The target is Mini-ribonuclease 3 from Gemella: MEKAITFKFTEKNFDNPKQMQALTLAYIGDSIYDIISREYIMKHHLGKINDLHHTVSTIVSARAQARFMMYLLEENFLTEEEKKIYNRAKNQKNNSKAKNSSIMEYKLATGLEAVFGYLYLEKNFERLEEMFNHIIKFYEKKQ

The starting binder is a nanobody, numbered sequentially: DVQLQASGGGSVQAGGSLRLSCVASQNISRFLSIGWYRQVPGSQRERVALIIDDAPFYAGSVEGRFTISRDNAKNSIYLQMNNLKPEDSAVYYCRAISTNEYWGQGTQVTVSS

The predicted pose of the binder on its target:
Amino acid sequence: MEKAITFKFTEKNFDNPKQMQALTLAYIGDSIYDIISREYIMKHHLGKINDLHHTVSTIVSARAQARFMMYLLEENFLTEEEKKIYNRAKNQKNNSKAKNSSIMEYKLATGLEAVFGYLYLEKNFERLEEMFNHIIKFYEKKQ
Amino acid sequence: DVQLQASGGGSVQAGGSLRLSCVASQNISRFLSIGWYRQVPGSQRERVALIIDDAPFYAGSVEGRFTISRDNAKNSIYLQMNNLKPEDSAVYYCRAISTNEYWGQGTQVTVSS
Repeated sequence: MEKAITFKFTEKNFDNPKQMQALTLAYIGDSIYDIISREYIMKHHLGKINDLHHTVSTIVSARAQARFMMYLLEENFLTEEEKKIYNRAKNQKNNSKAKNSSIMEYKLATGLEAVFGYLYLEKNFERLEEMFNHIIKFYEKKQ
Repeated sequence: DVQLQASGGGSVQAGGSLRLSCVASQNISRFLSIGWYRQVPGSQRERVALIIDDAPFYAGSVEGRFTISRDNAKNSIYLQMNNLKPEDSAVYYCRAISTNEYWGQGTQVTVSS
């Protein structure tokens, strides 16, 4: 992205995204990741609306996000700060009942969303784009 | 809980081949990731090869020589190791990611000059 959209809903910026609650970062990151993913798919699937719904789920689902996060971790792609954000978010939820892979998928996905939220609130749009492009390299390799 | 049983290690001359096997106690088709790590005494475990979402990934030191594969019907993961070198000598562990991280007991590979 050459320029990111900046909204002025208030005159105050977020003071310190590094110190924000991890689930709050994941809250906004879920939306940012979803918007970026949908724009990517629209650019590659224009004119195929039924395919858009299916294709979106292959990128934004908790299962997909979990696999992308594992890929990022195995490639050692995250900065030290991004790893801290990821770890805080992954460990925030207290699961009352353990389930098979769905619980680990949820934790990994929440971590990915928190990193995206963090980068967005830091206005680090260059890094945000770099991270999404890296995820997409993995996604396209599977296709 | 997932139990992993690694086997197939042994002693071999440099240039030789070995095939490691890892049998899981549960259906491996549902794992997020599964693969092989190795450890030399006094060092950290290092990634050798793994599968994420059916895509294999290799450490640079083994790429082109080692091949990871899986057989879902047998709940088994394999590591075919060709053109073995003395520096490949280590205990090899299989690792699975599902609800948690699980490790096998390991199998010793020894490559002599």

All structures and outcomes here are model predictions, not experimental results.

Problem: In the first round, does the binder bind better or worse with R30D in CDR1 and F57V in CDR2?

Solution: Better; predicted binding improves. The starting design has no reliable pose, whereas now Val57 rests against the target's Tyr71 and Asp30 grazes its Arg67. Either mutation could be responsible. This variant becomes the reference, the best design so far, on which new mutations are made.

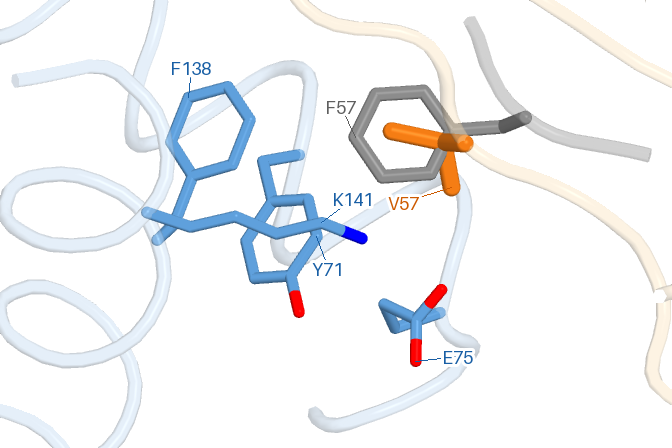
F57V near target Tyr71, Glu75, Phe138 and Lys141, with the old side chain gray, the new one orange and target residues blue. The close-ups each come from a single predicted structure, whose polar contacts are dashed; the discussion ignores those that don't recur across predictions.

Problem: Would you expect L32F in CDR1 with V57A to loosen the binder's hold?

Solution: Yes, the predicted hold loosens greatly. In the reference, Leu32 lies against the target's Arg67, Met104 and Glu105, and Val57 against Tyr71. The variant has no dependable pose, perhaps because phenylalanine crowds its site or alanine covers too little.

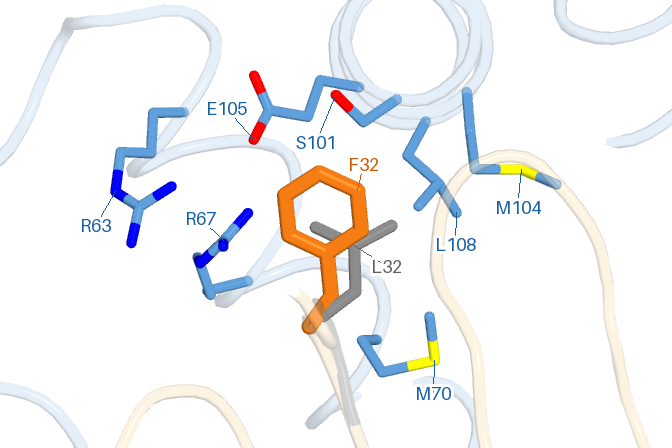
L32F, overlaid on the reference pose, near target Arg67, Met104 and Glu105.

Problem: Does I52Q in CDR2 push affinity up or down?

Solution: Far down, by prediction. Ile52 sits among the target's Arg67, Met70, Tyr71 and Phe138, and with glutamine no clear pose emerges. A polar amide probably suits this largely hydrophobic patch poorly.

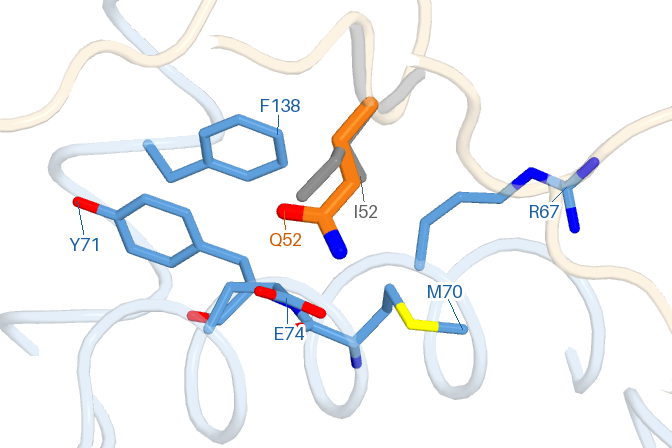
I52Q, overlaid on the reference pose, near target Met70, Tyr71 and Phe138.

Problem: How do F31M and L32F, both in CDR1, affect the bound state?

Solution: The modelled bound state is destabilised, and its pose becomes uncertain. Phe31 only brushes the target's Arg67, so the more engaged Leu32 is the likelier site of trouble, though neither mutation is tested alone.

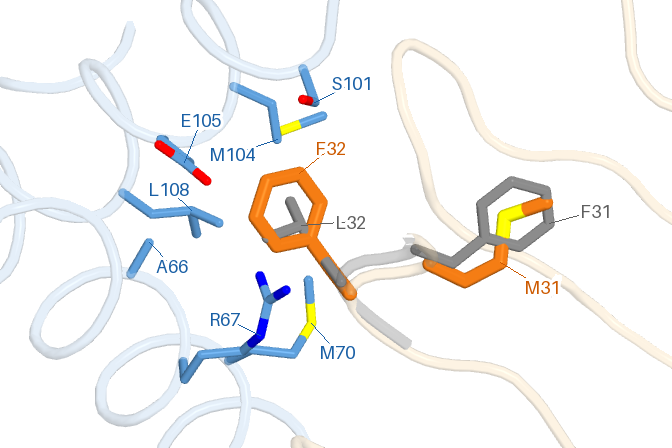
F31M and L32F near target Arg67, Met104 and Glu105.

Problem: Is binding better or worse with L32F plus the CDR2 mutations L50V and P56V?

Solution: Worse; predicted binding drops, leaving no trustworthy pose. Leu50 leans on the target's Glu74, which valine may struggle to reach, while Pro56 has no lasting contact. L32F recurs in the setbacks, suggesting that a ring fits badly there, but it always has company.

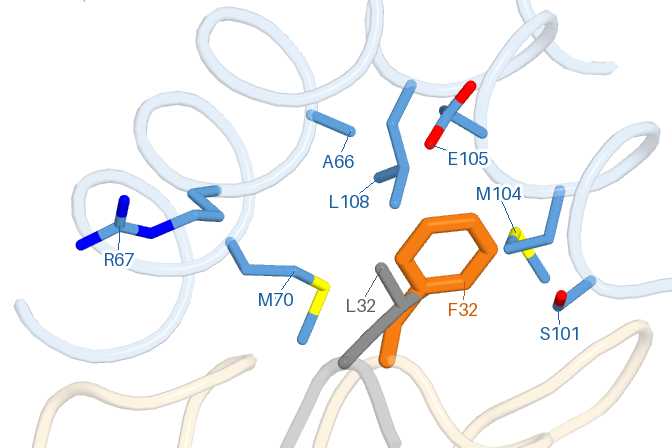
L32F near target Arg67, Met70 and Met104.

Problem: Would I97R in CDR3 loosen the hold?

Solution: No, it is predicted to tighten it. Ile97 packs against the target's Met70; arginine keeps that contact and adds a salt bridge to Glu74, plausibly explaining the gain. The binder's Ser33 also takes over from its Tyr37 in hydrogen bonding to Glu74. The reference now includes Arg97.

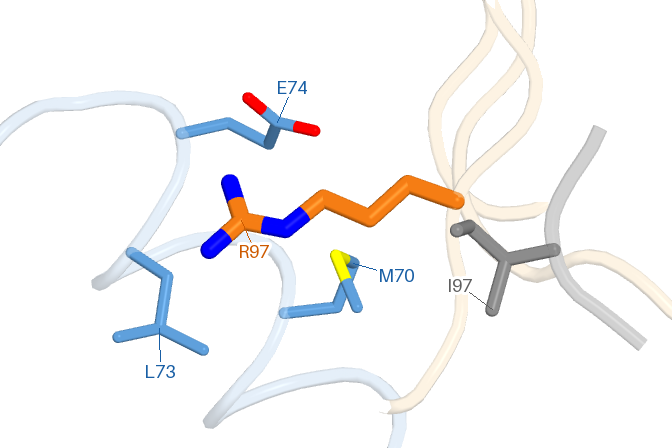
I97R near target Met70, Leu73 and Glu74.

Problem: Which way does D53Y in CDR2 move affinity?

Solution: Neither direction, the prediction suggests. Asp53 forms salt bridges with the target's Arg67 and Lys142; tyrosine instead lies against Arg63, Ala66 and Arg67, while the binder's Ala55 settles onto Phe138 and Lys142. New packing may offset the lost charge pairing. The reference keeps Asp53.

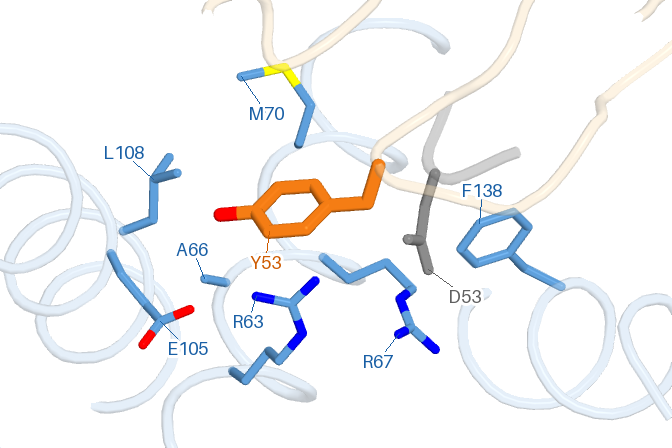
D53Y near target Arg63, Ala66 and Arg67.

Problem: What is the impact of R95K and R97S, both in CDR3, on the bound state?

Solution: The computed bound state is about as stable as before. Lys95 preserves Arg95's salt bridge to the target's Glu74. Ser97 gives up arginine's salt bridge and Met70 contact but hydrogen bonds to Glu74, as the binder's Tyr37 does again. Glu74 apparently accepts different sets of donors. Both arginines stay.

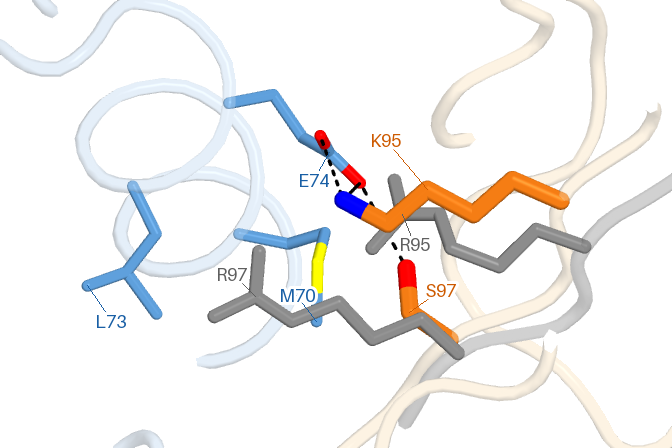
R95K and R97S near target Met70 and Glu74.

Problem: Does a variant with L32V and S33N in CDR1, plus I52L, bind better or worse?

Solution: Far worse; predicted binding collapses and no firm pose remains. In the reference, Leu32 touches the target's Ala66, Arg67, Met70 and Met104, Ser33 hydrogen bonds to Glu74, and Ile52 meets Tyr71, Glu74 and Phe138. Reshaping any of them could spoil the fit.

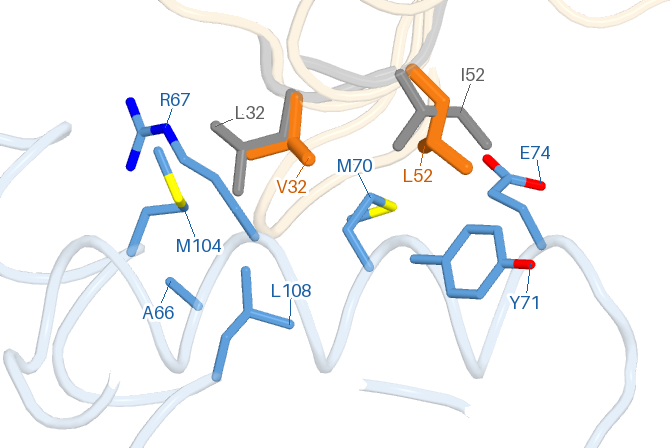
L32V and I52L, overlaid on the reference pose, near target Met70, Tyr71, Glu74 and Met104.

Problem: Would S33N alone loosen the hold?

Solution: Yes, the modelled hold loosens sharply, again without a reliable pose. Ser33 nestles against the target's Met70 and Glu74, where the longer asparagine may be unable to reproduce its hydrogen bond. This mutation could account for the previous round by itself.

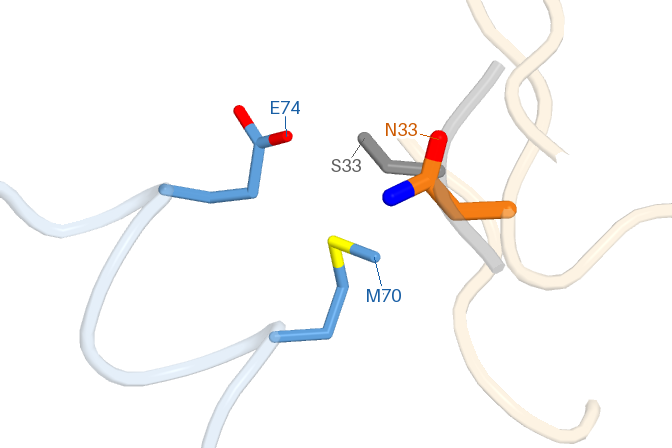
S33N near target Met70 and Glu74.

Problem: Do R97E and S98A in CDR3 raise or lower affinity?

Solution: Predicted affinity falls steeply, and the pose is left unresolved. Glutamate puts a negative charge where Arg97 pairs with the target's Glu74, so repulsion is a likely cause. Ser98 touches the target's Met104, and its replacement may also contribute.

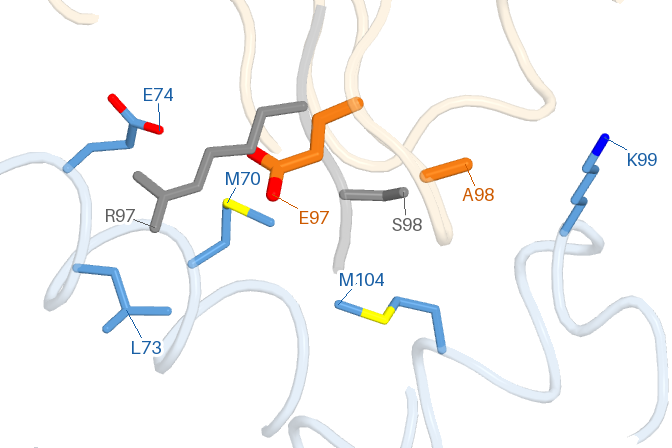
R97E and S98A near target Met70, Glu74 and Met104.

Problem: How would you characterise the bound state with D30F and S33V in CDR1?

Solution: It is destabilised in the model. Phe30, like Asp30, merely skims the target's Met104. Val33 keeps serine's packing against Met70 and Glu74 but cannot hydrogen bond to Glu74, and the binder's Thr99 leaves the target's Lys90 and Lys107. The missing hydroxyl is a plausible, unproven cause.

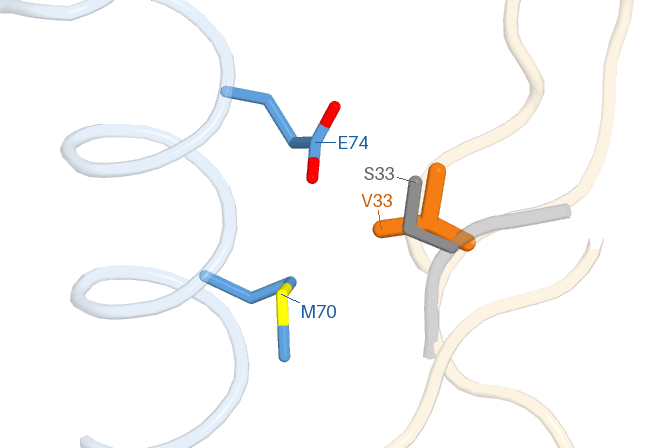
S33V near target Met70 and Glu74.

Problem: Is binding better or worse with L32V and D53W?

Solution: Worse; predicted binding drops as the pose shifts. Val32 retains the target's Met70 and Met104 but loses Ala66 and Arg67. Trp53 trades aspartate's salt bridges for packing on Ala66, Arg67, Glu105 and Leu108, while the binder's Ser98 and Thr99 part from Met104. The bulky ring may displace the binder.

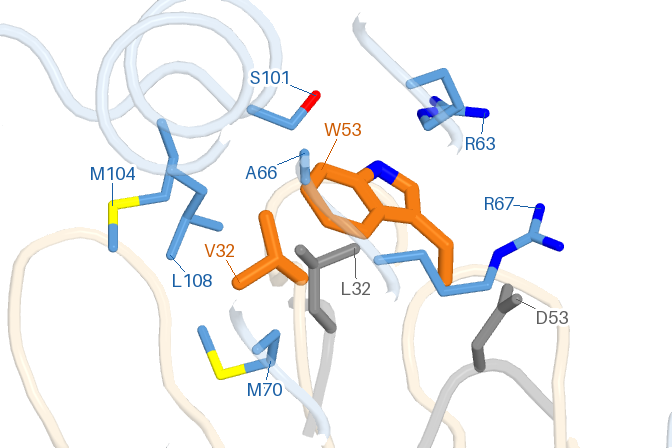
L32V and D53W near target Ala66, Arg67, Met104 and Leu108.

Problem: Would you expect A55V and V57F in CDR2 to loosen the hold?

Solution: No, they tighten it in the prediction. Ala55 and Val57 hardly reach the target in the reference. Val55 now presses on its Phe138, Lys141 and Lys142, and Phe57 on Tyr71, Phe138 and Lys141. The larger side chains seem to cover these rings and lysine stems better. Both join the reference, so the first round's gain need not mean that Phe57 was a liability.

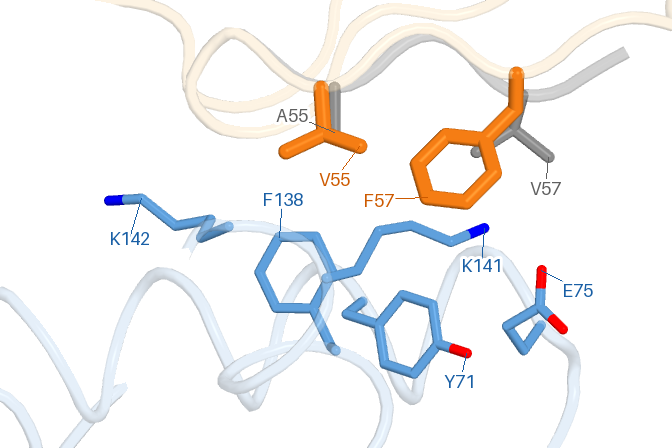
A55V and V57F near target Tyr71, Phe138, Lys141 and Lys142.

Problem: Do S33T, L50E and F57H send affinity up or down?

Solution: Far down in the model, with no convincing pose. Glu50 brings a like charge to where Leu50 touches the target's Glu74, Thr33 adds a branch beside that same glutamate, and His57 is more polar than the phenylalanine against Tyr71 and Phe138. Their effects cannot be separated.

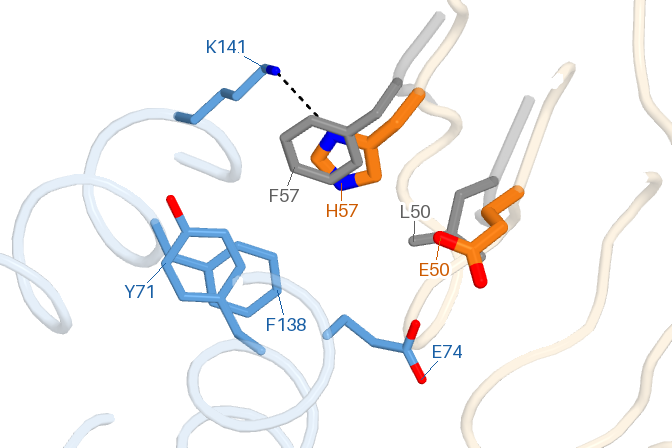
L50E and F57H near target Tyr71, Glu74 and Phe138.

Problem: What do L32A, D54G in CDR2 and T99L in CDR3 do to the bound state?

Solution: They stabilise the predicted bound state. Leu99 keeps threonine's contacts with the target's Lys90, Met104 and Lys107 and adds Leu108. Ala32 holds Met70 and Met104 but releases Ala66, Arg67 and Leu108. Position 54 has no persistent contact either way, and the binder's Asp53 loses its salt bridge to Arg67. Leu99 may help, but the contacts do not fully explain the gain. All three mutations are kept.

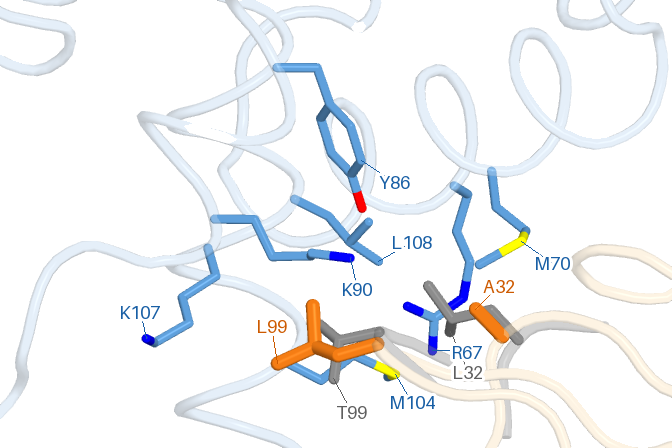
L32A and T99L near target Met70, Lys90, Met104, Lys107 and Leu108.

This variant is the best overall, predicted to bind far better than the start and with a confidently modelled interface: DVQLQASGGGSVQAGGSLRLSCVASQNISDFASIGWYRQVPGSQRERVALIIDGVPFYAGSVEGRFTISRDNAKNSIYLQMNNLKPEDSAVYYCRARSLNEYWGQGTQVTVSS

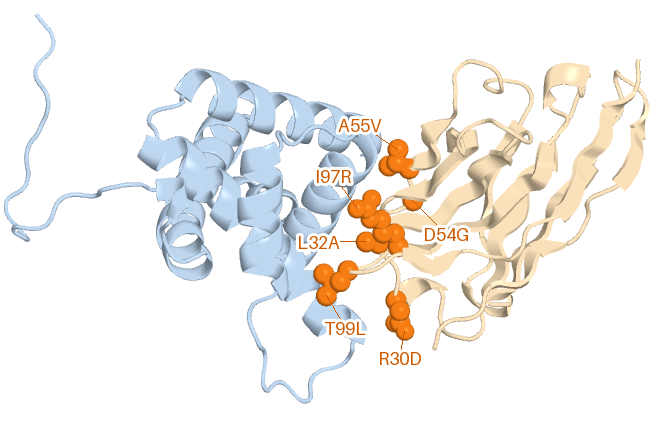
The final complex, with the target pale blue, the binder pale orange and side chains that differ from the start as orange spheres.

The predictions favor a binder that surrounds the target's Glu74 with positive charges and hydrogen-bond donors: Ser33, Arg95, Arg97 and the framework's Arg47, with Leu50 packed alongside. Position 33 does best as serine, while Lys95 with Ser97 is tolerated.

They also favor hydrophobic side chains on either side. Binder Ile52, Val55 and Phe57 cover the target patch formed by Met70, Tyr71, Phe138, Lys141 and Lys142, while Ala32, Ser98 and Leu99 gather around the target's Met104. Binder Asp53 pairs with Lys142, although tyrosine serves about as well.

The clearest things to avoid are glutamine at binder position 52 and asparagine at 33. Acidic residues at 50 or 97, phenylalanine or valine at 32, valine at 33 and tryptophan at 53 also look unfavorable, though each was tried only alongside other mutations.